Designing a minibinder against the ATP synthase epsilon chain

A proline in a loop marks this site on the epsilon chain of ATP synthase from Bdellovibrionota. Beside it run strands bearing leucines, a phenylalanine, an arginine and a glutamate. The binder has 63 residues and faces them with two helices. All structures and binding effects here are computed, and none is measured.

Target sequence: MASAFKLNLFTPKGVVIKDLECNDITIPTVRGEINILPEHTHILTELSTGILTAKTPMGTRHFSVTAGLCRVLKDTVTILSFTSERAEDIDLERAKSAKAKAHDRLSGKETLTDVDLIKFRRKMERAELRLRLANLK

Starting binder: MTKKERKKRKRELVKLLQELQKQFLQQAREMYSGNPEEKERQERKINRRFAIYMAEVLDDDYQ

This is the structural model for those sequences.
């Protein structure tokens, strides 16, 4: 059996996954996408928004992550993200609807405040990430 | 999930955040030891980021 490590992924609201046995993890970070293999050196880094990919003995799993932190220490990868979703939990129709609503607000029939502009850009980004995640099986 | 399980997980997450913050601060202090201005800038960024995350952990949106 190949060397493995465990993935723990948390958000402020709770545990997304804990003790997931992995052979390979690809993580979006502010310094670019990094690939973590067993027996990797100690790493402390910041996440960027994107897709975390974990190759497990049972197959490949995908998770969204946003602003957050990653620690690789010995046999454990710990991810703290503000939001995170499993690919299998995505409600595709809700994500499509949310994207359409945000697009309509951003395309500007009404003048938006700076606060609203940021709000709807974030809603658009989240919806696009969820759609991208849903297309990964 | 029960209230007891949620409260325990919250405590565990708080402890993890505190430990991670110490580790990130230590790394920044070592990485930027020769550049005091950049070290202080990085420490402020780290402290702000953890404060925001901690506030979210402690502020249950379903209060």

Each variant mutates the binder and is compared with the incumbent, the best design so far.

Q: What does Leu17Asp + Lys45Arg + Asp60Thr do to the starting design?

A: Predicted affinity is higher, and this becomes the incumbent. In helix 2, Arg45 reaches target Glu46, whereas lysine had no steady partner. Asp17 in helix 1 gives up leucine's contact with target Leu80, and loop position 60 stays unengaged. The opposite charges of Arg45 and Glu46 may help, but the binder also shifts, so no single mutation earns the credit.

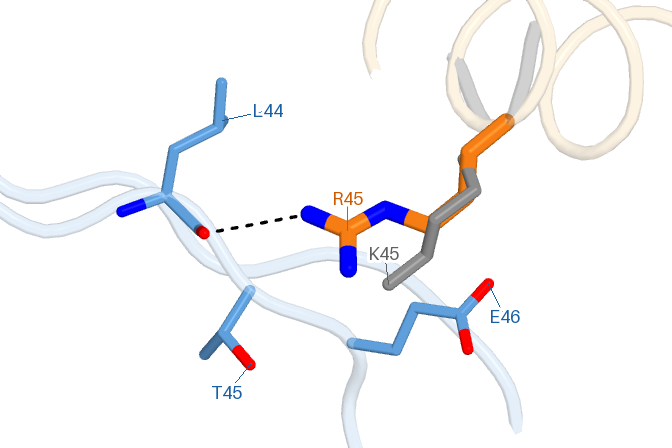
Lys45Arg near target Leu44, Thr45 and Glu46, with the old binder laid onto the new pose (old side chain gray, new orange, target blue). Only one of the repeated predictions is pictured each time, with dashes for its possible hydrogen bonds; some don't hold up in repeat predictions, and the text doesn't count them.

Q: How does Arg45Thr + Arg49Met fare in helix 2?

A: It is predicted to bind worse. Thr45 still touches target Glu46. Met49 keeps arginine's packing against target Gly68 and Leu69 and adds Phe82, but loses the salt bridge to Glu46. Removing both positive charges near that acid plausibly costs something.

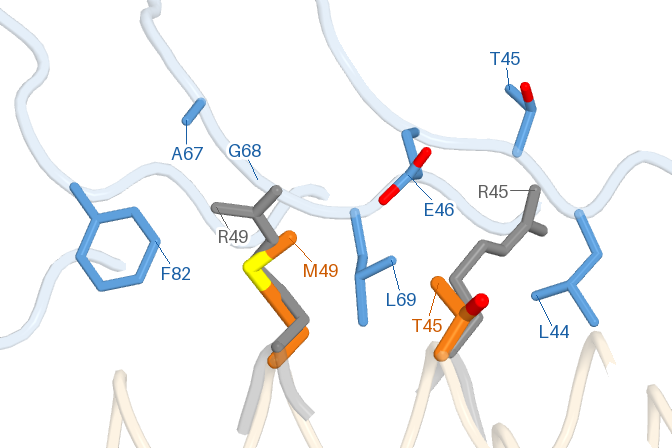
Arg45Thr + Arg49Met, with target residues including Glu46, Leu69 and Phe82.

Q: And Arg49Met alone?

A: The predicted loss is large. Again the salt bridge to target Glu46 is traded for contact with Phe82, suggesting that extra hydrophobic packing cannot replace this arginine. The contacts do not explain why the double mutation suffers less.

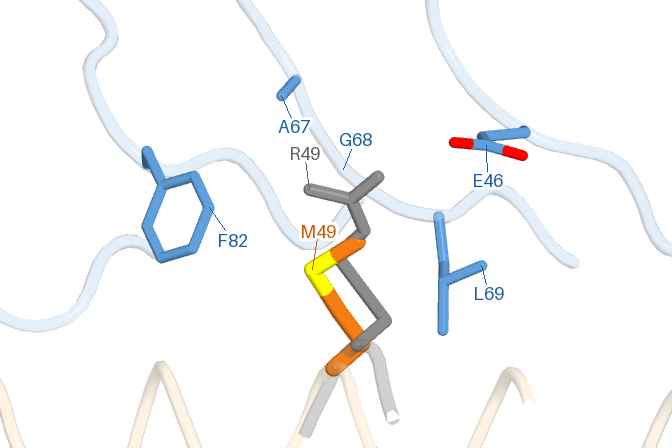
Arg49Met among target Glu46, Gly68, Leu69 and Phe82.

Q: What follows from Leu13Met in helix 1?

A: A predicted gain, making a new incumbent. Both side chains rest on target Gly14. Flexible methionine may settle better over a residue with no side chain, although no new contact accounts for the gain.

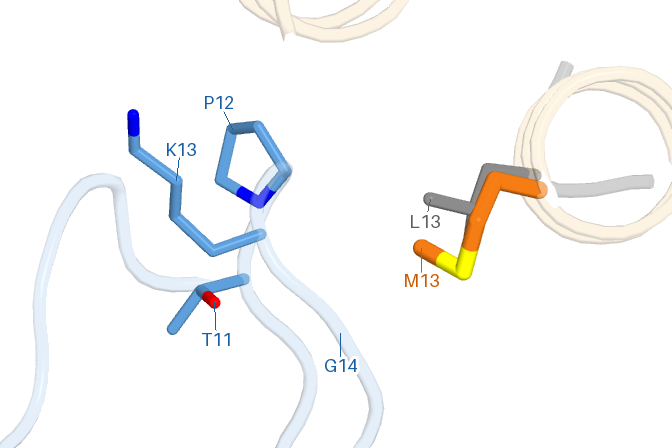
Leu13Met beside the target stretch from Thr11 to Gly14.

Q: What about Leu16Pro + Gln27Arg + Val57Ile?

A: Predicted affinity is far lower, and no reliable binding arrangement emerges. In the incumbent, Leu16 covers target Phe10, Val57 touches target Pro12, and Gln27 hydrogen-bonds to target Arg71 and the backbone of Ile43 and Val72. Proline could disrupt helix 1, and arginine could repel Arg71, but neither effect is isolated.

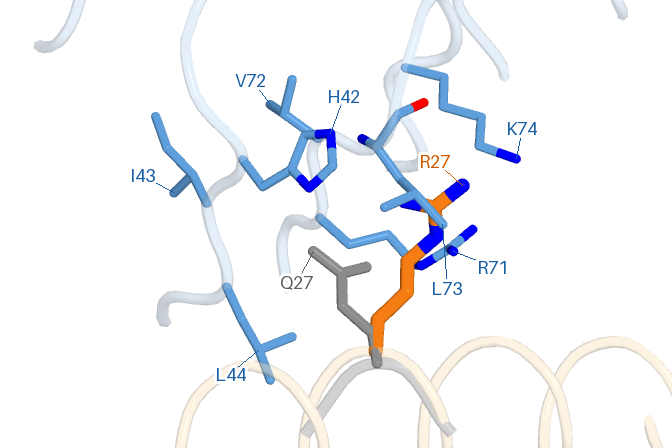
Gln27Arg near target Ile43, Arg71 and Val72, with the variant laid onto the earlier pose.

Q: How does Leu20Val + Gln27Leu compare in helix 1?

A: It is expected to reduce affinity sharply. The binder docks differently, though Val20 retains leucine's contact with target Phe10. Leu27 lies against target Leu44, Arg71 and Leu80, but its side chain cannot form glutamine's hydrogen bonds, a likely contributor to the loss.

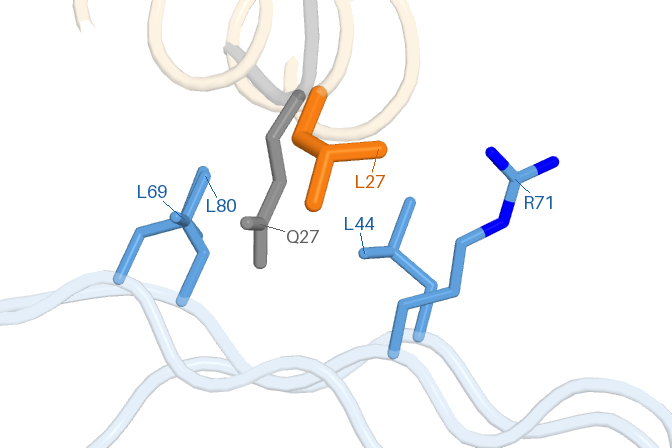
Gln27Leu near target Leu44, Leu69, Arg71 and Leu80, with the old binder laid onto the new pose.

Q: What happens with Asp17Phe + Tyr53Leu?

A: The pair is predicted to bind better and is carried forward. Phe17 in helix 1 meets target Thr11 and Pro12, where aspartate had no lasting contact. Leu53 in helix 2 sheds tyrosine's hydrogen bonds to the target backbone but keeps Pro12, Leu80 and Phe82. Binder Phe24 also gains target Leu80. Better hydrophobic fit may explain the result, with each mutation's share unknown.

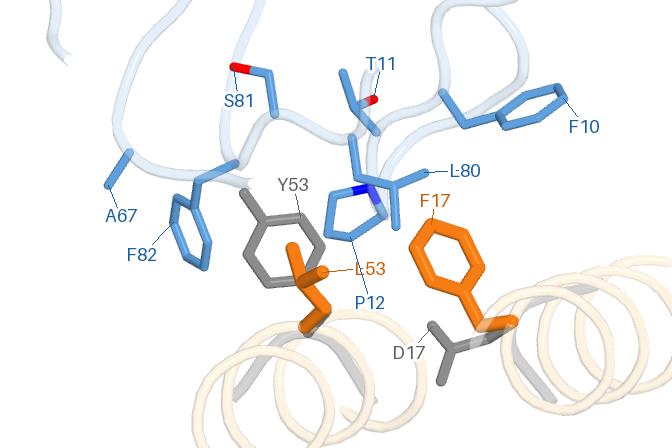
Asp17Phe + Tyr53Leu around target Thr11, Pro12, Leu80 and Phe82.

Q: What does Glu56Gln do in helix 2?

A: Predicted affinity is about the same, so the incumbent stays. Glutamine touches target Pro12 and Phe82 just as glutamate does, suggesting that the charge is dispensable.

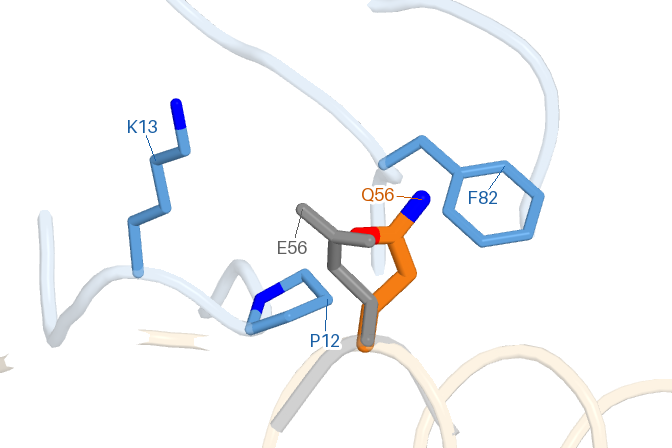
Glu56Gln beside target Pro12, Lys13 and Phe82.

Q: And Glu56Leu?

A: This brings a predicted loss. Leucine also touches target Pro12 and Phe82, but neighbors rearrange: binder Tyr62 moves its hydrogen bond from the backbone of Pro12 to that of Phe82, and binder Arg49 leaves target Ala67 and Gly68. Position 56 seems to prefer a polar tip.

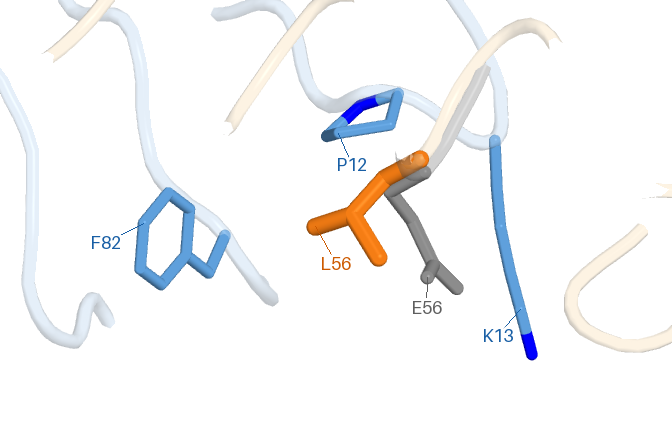
Glu56Leu beside target Pro12, Lys13 and Phe82.

Q: How does Gln23Ala + Arg49Lys + Val57Ile fare?

A: It is predicted to bind much worse. Ala23 in helix 1 touches target Leu44 but forfeits glutamine's hydrogen bond to Arg71. Ile57, like valine, contacts target Pro12. Lys49 keeps target Leu69, loses Ala67 and Gly68, and forms a salt bridge to Glu46 that Arg49 lacks in the present incumbent. That bridge alone appears insufficient.

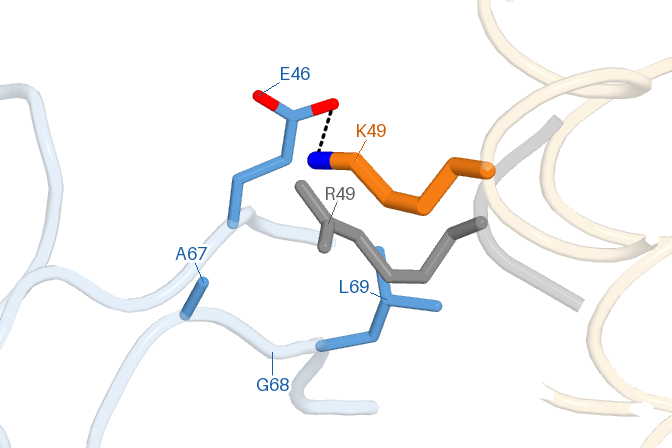
Arg49Lys among target Glu46, Ala67, Gly68 and Leu69.

Q: What comes of Phe17His?

A: Predicted affinity is essentially unchanged, and Phe17 stays. Histidine only grazes target Thr11, Pro12 and Leu80, which suggests that phenylalanine's firmer packing contributes little.

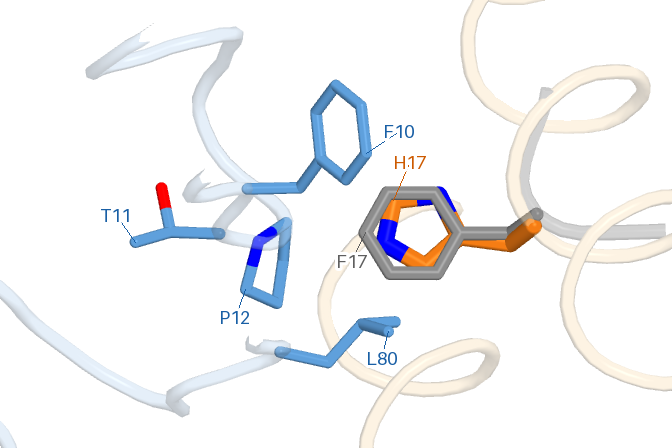
Phe17His near target Thr11, Pro12 and Leu80.

Q: What about Leu16Phe + Leu53Arg?

A: A large predicted loss, with no dependable placement of the binder. The original leucines cover target Phe10 and the Pro12, Leu80 and Phe82 patch, respectively. Burying arginine's charge in that nonpolar patch is a plausible cause, though both mutations may contribute.

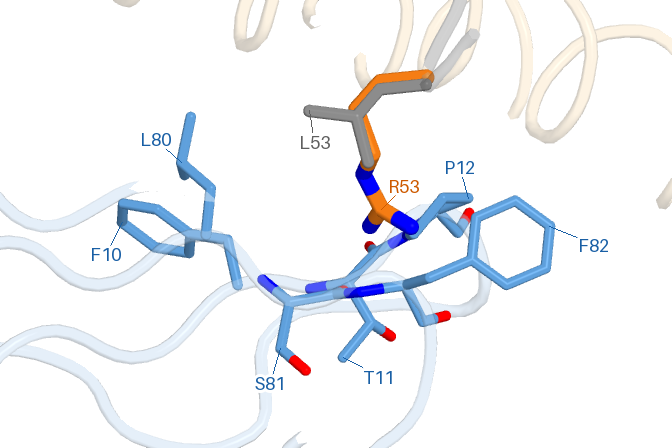
Leu53Arg near target Pro12, Leu80 and Phe82, with the variant laid onto the earlier pose.

Q: What does Leu53Trp do?

A: It is expected to reduce affinity greatly. Tryptophan keeps leucine's partners and adds target Gly68 and Leu69, while binder Arg49 leaves Gly68 and regains its bridge to Glu46. Despite the added contacts, the ring may be too bulky here.

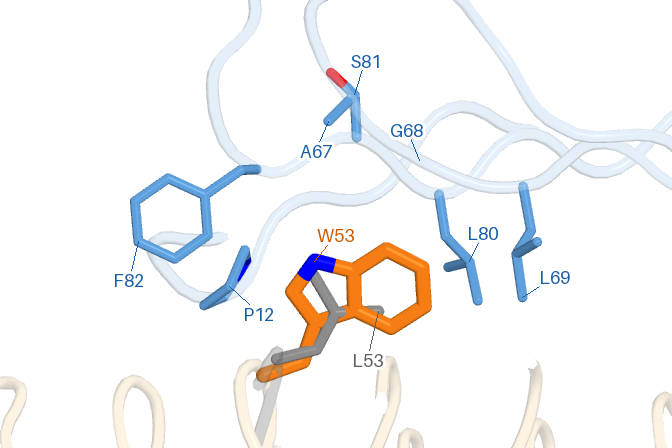
Leu53Trp among target Pro12, Gly68, Leu69, Leu80 and Phe82.

Q: How does Leu16Phe + Tyr62Met compare?

A: Predicted affinity is lower. Phe16 still covers target Phe10. In the binder's tail, Met62 merely brushes target Pro12, losing tyrosine's hydrogen bond to that backbone and its contact with Lys13. Binder Gln27 also loses its bond to target Arg71. The missing polar contacts may be responsible.

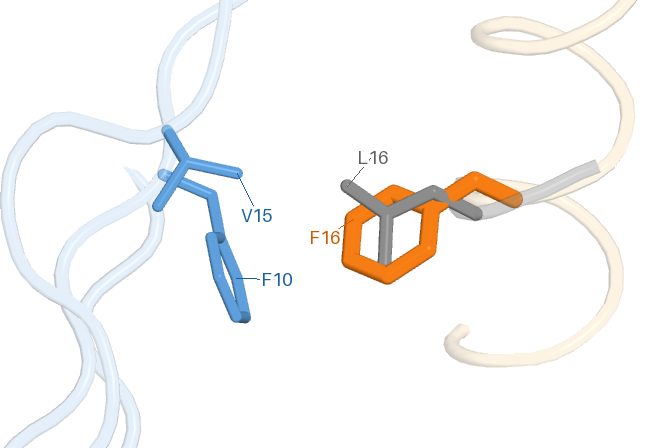
Leu16Phe beside target Phe10 and Val15.

Q: What happens with Phe24Ile + Tyr62Ile?

A: The variant is predicted to bind far worse, and its position on the target is uncertain. The incumbent's Phe24, in helix 1, spans target Leu44, Leu69, Arg71, Thr78 and Leu80. Isoleucine probably cannot fill that space, nor replace Tyr62's hydrogen bond.

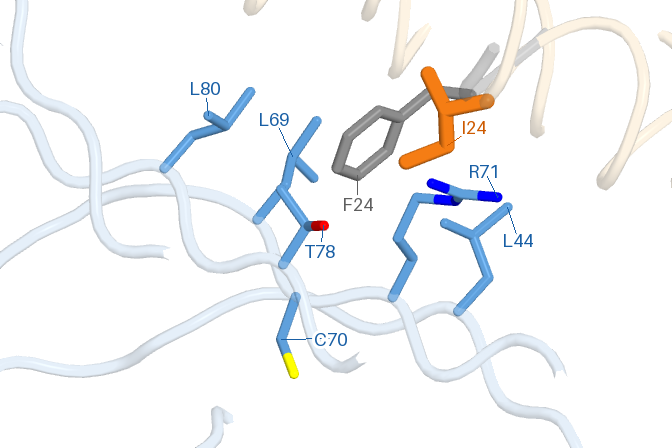
Phe24Ile among target Leu44, Leu69, Arg71 and Leu80, with the variant laid onto the earlier pose.

Q: What follows from Phe24Val + Gln27Glu + Leu53Val?

A: Predicted affinity is much lower. The binder adopts another orientation, in which Val24 retains only target Arg71 and Val53 leaves the Pro12 patch for target Glu46 and Leu69. Glu27 forms a salt bridge with Arg71 but loses the bonds to the target backbone. Shrinking two hydrophobic anchors probably outweighs the new charge pair.

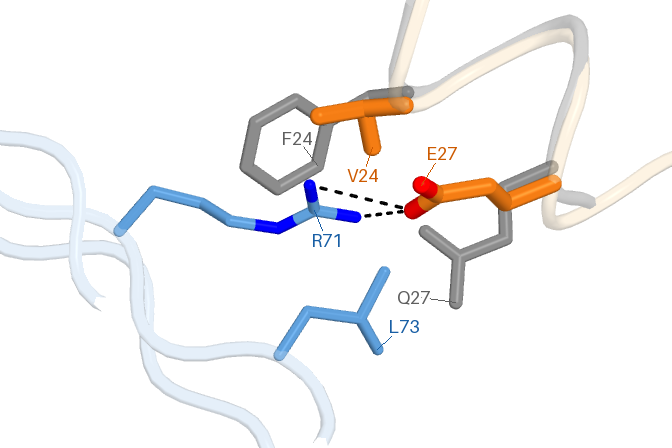
Phe24Val + Gln27Glu near target Arg71 and Leu73, with the old binder laid onto the new pose.

The best design is the one reached with Asp17Phe + Tyr53Leu. Relative to the start, it carries Leu13Met + Leu17Phe + Lys45Arg + Tyr53Leu + Asp60Thr. Its predicted affinity is far higher, and its interface is confidently modelled.

Final binder: MTKKERKKRKREMVKLFQELQKQFLQQAREMYSGNPEEKERQERRINRRFAILMAEVLDTDYQ

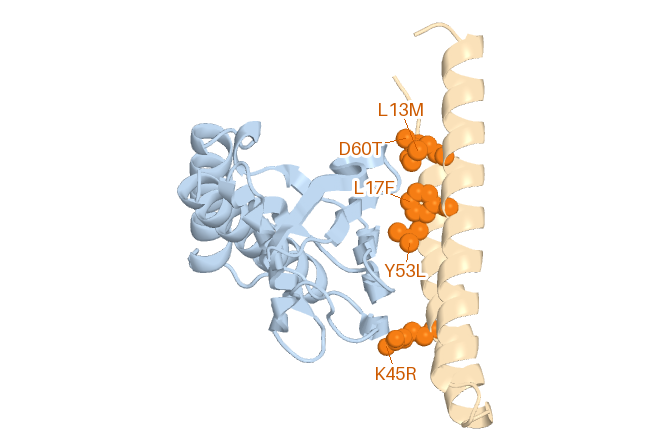
The final complex, target pale blue and binder pale orange, with side chains that differ from the start as orange spheres.

The predictions favor a fitted hydrophobic center: binder Phe24 over target Leu44, Leu69 and Leu80, binder Leu53 against target Pro12, Leu80 and Phe82, and leucines 16 and 20 on target Phe10. Around it, they favor glutamines at 23 and 27 for target Arg71, arginines at 45 and 49 near target Glu46, and Tyr62 bonding to the target loop. Methionine suits position 13, position 17 accepts phenylalanine or histidine, and position 56 takes glutamate or glutamine.

Single mutations argue against Met49, Trp53 and Leu56. Combined mutations, less conclusively, warn against proline in helix 1, a charge at 53, smaller side chains at 24, and removing the hydrogen bonds at 23, 27 and 62.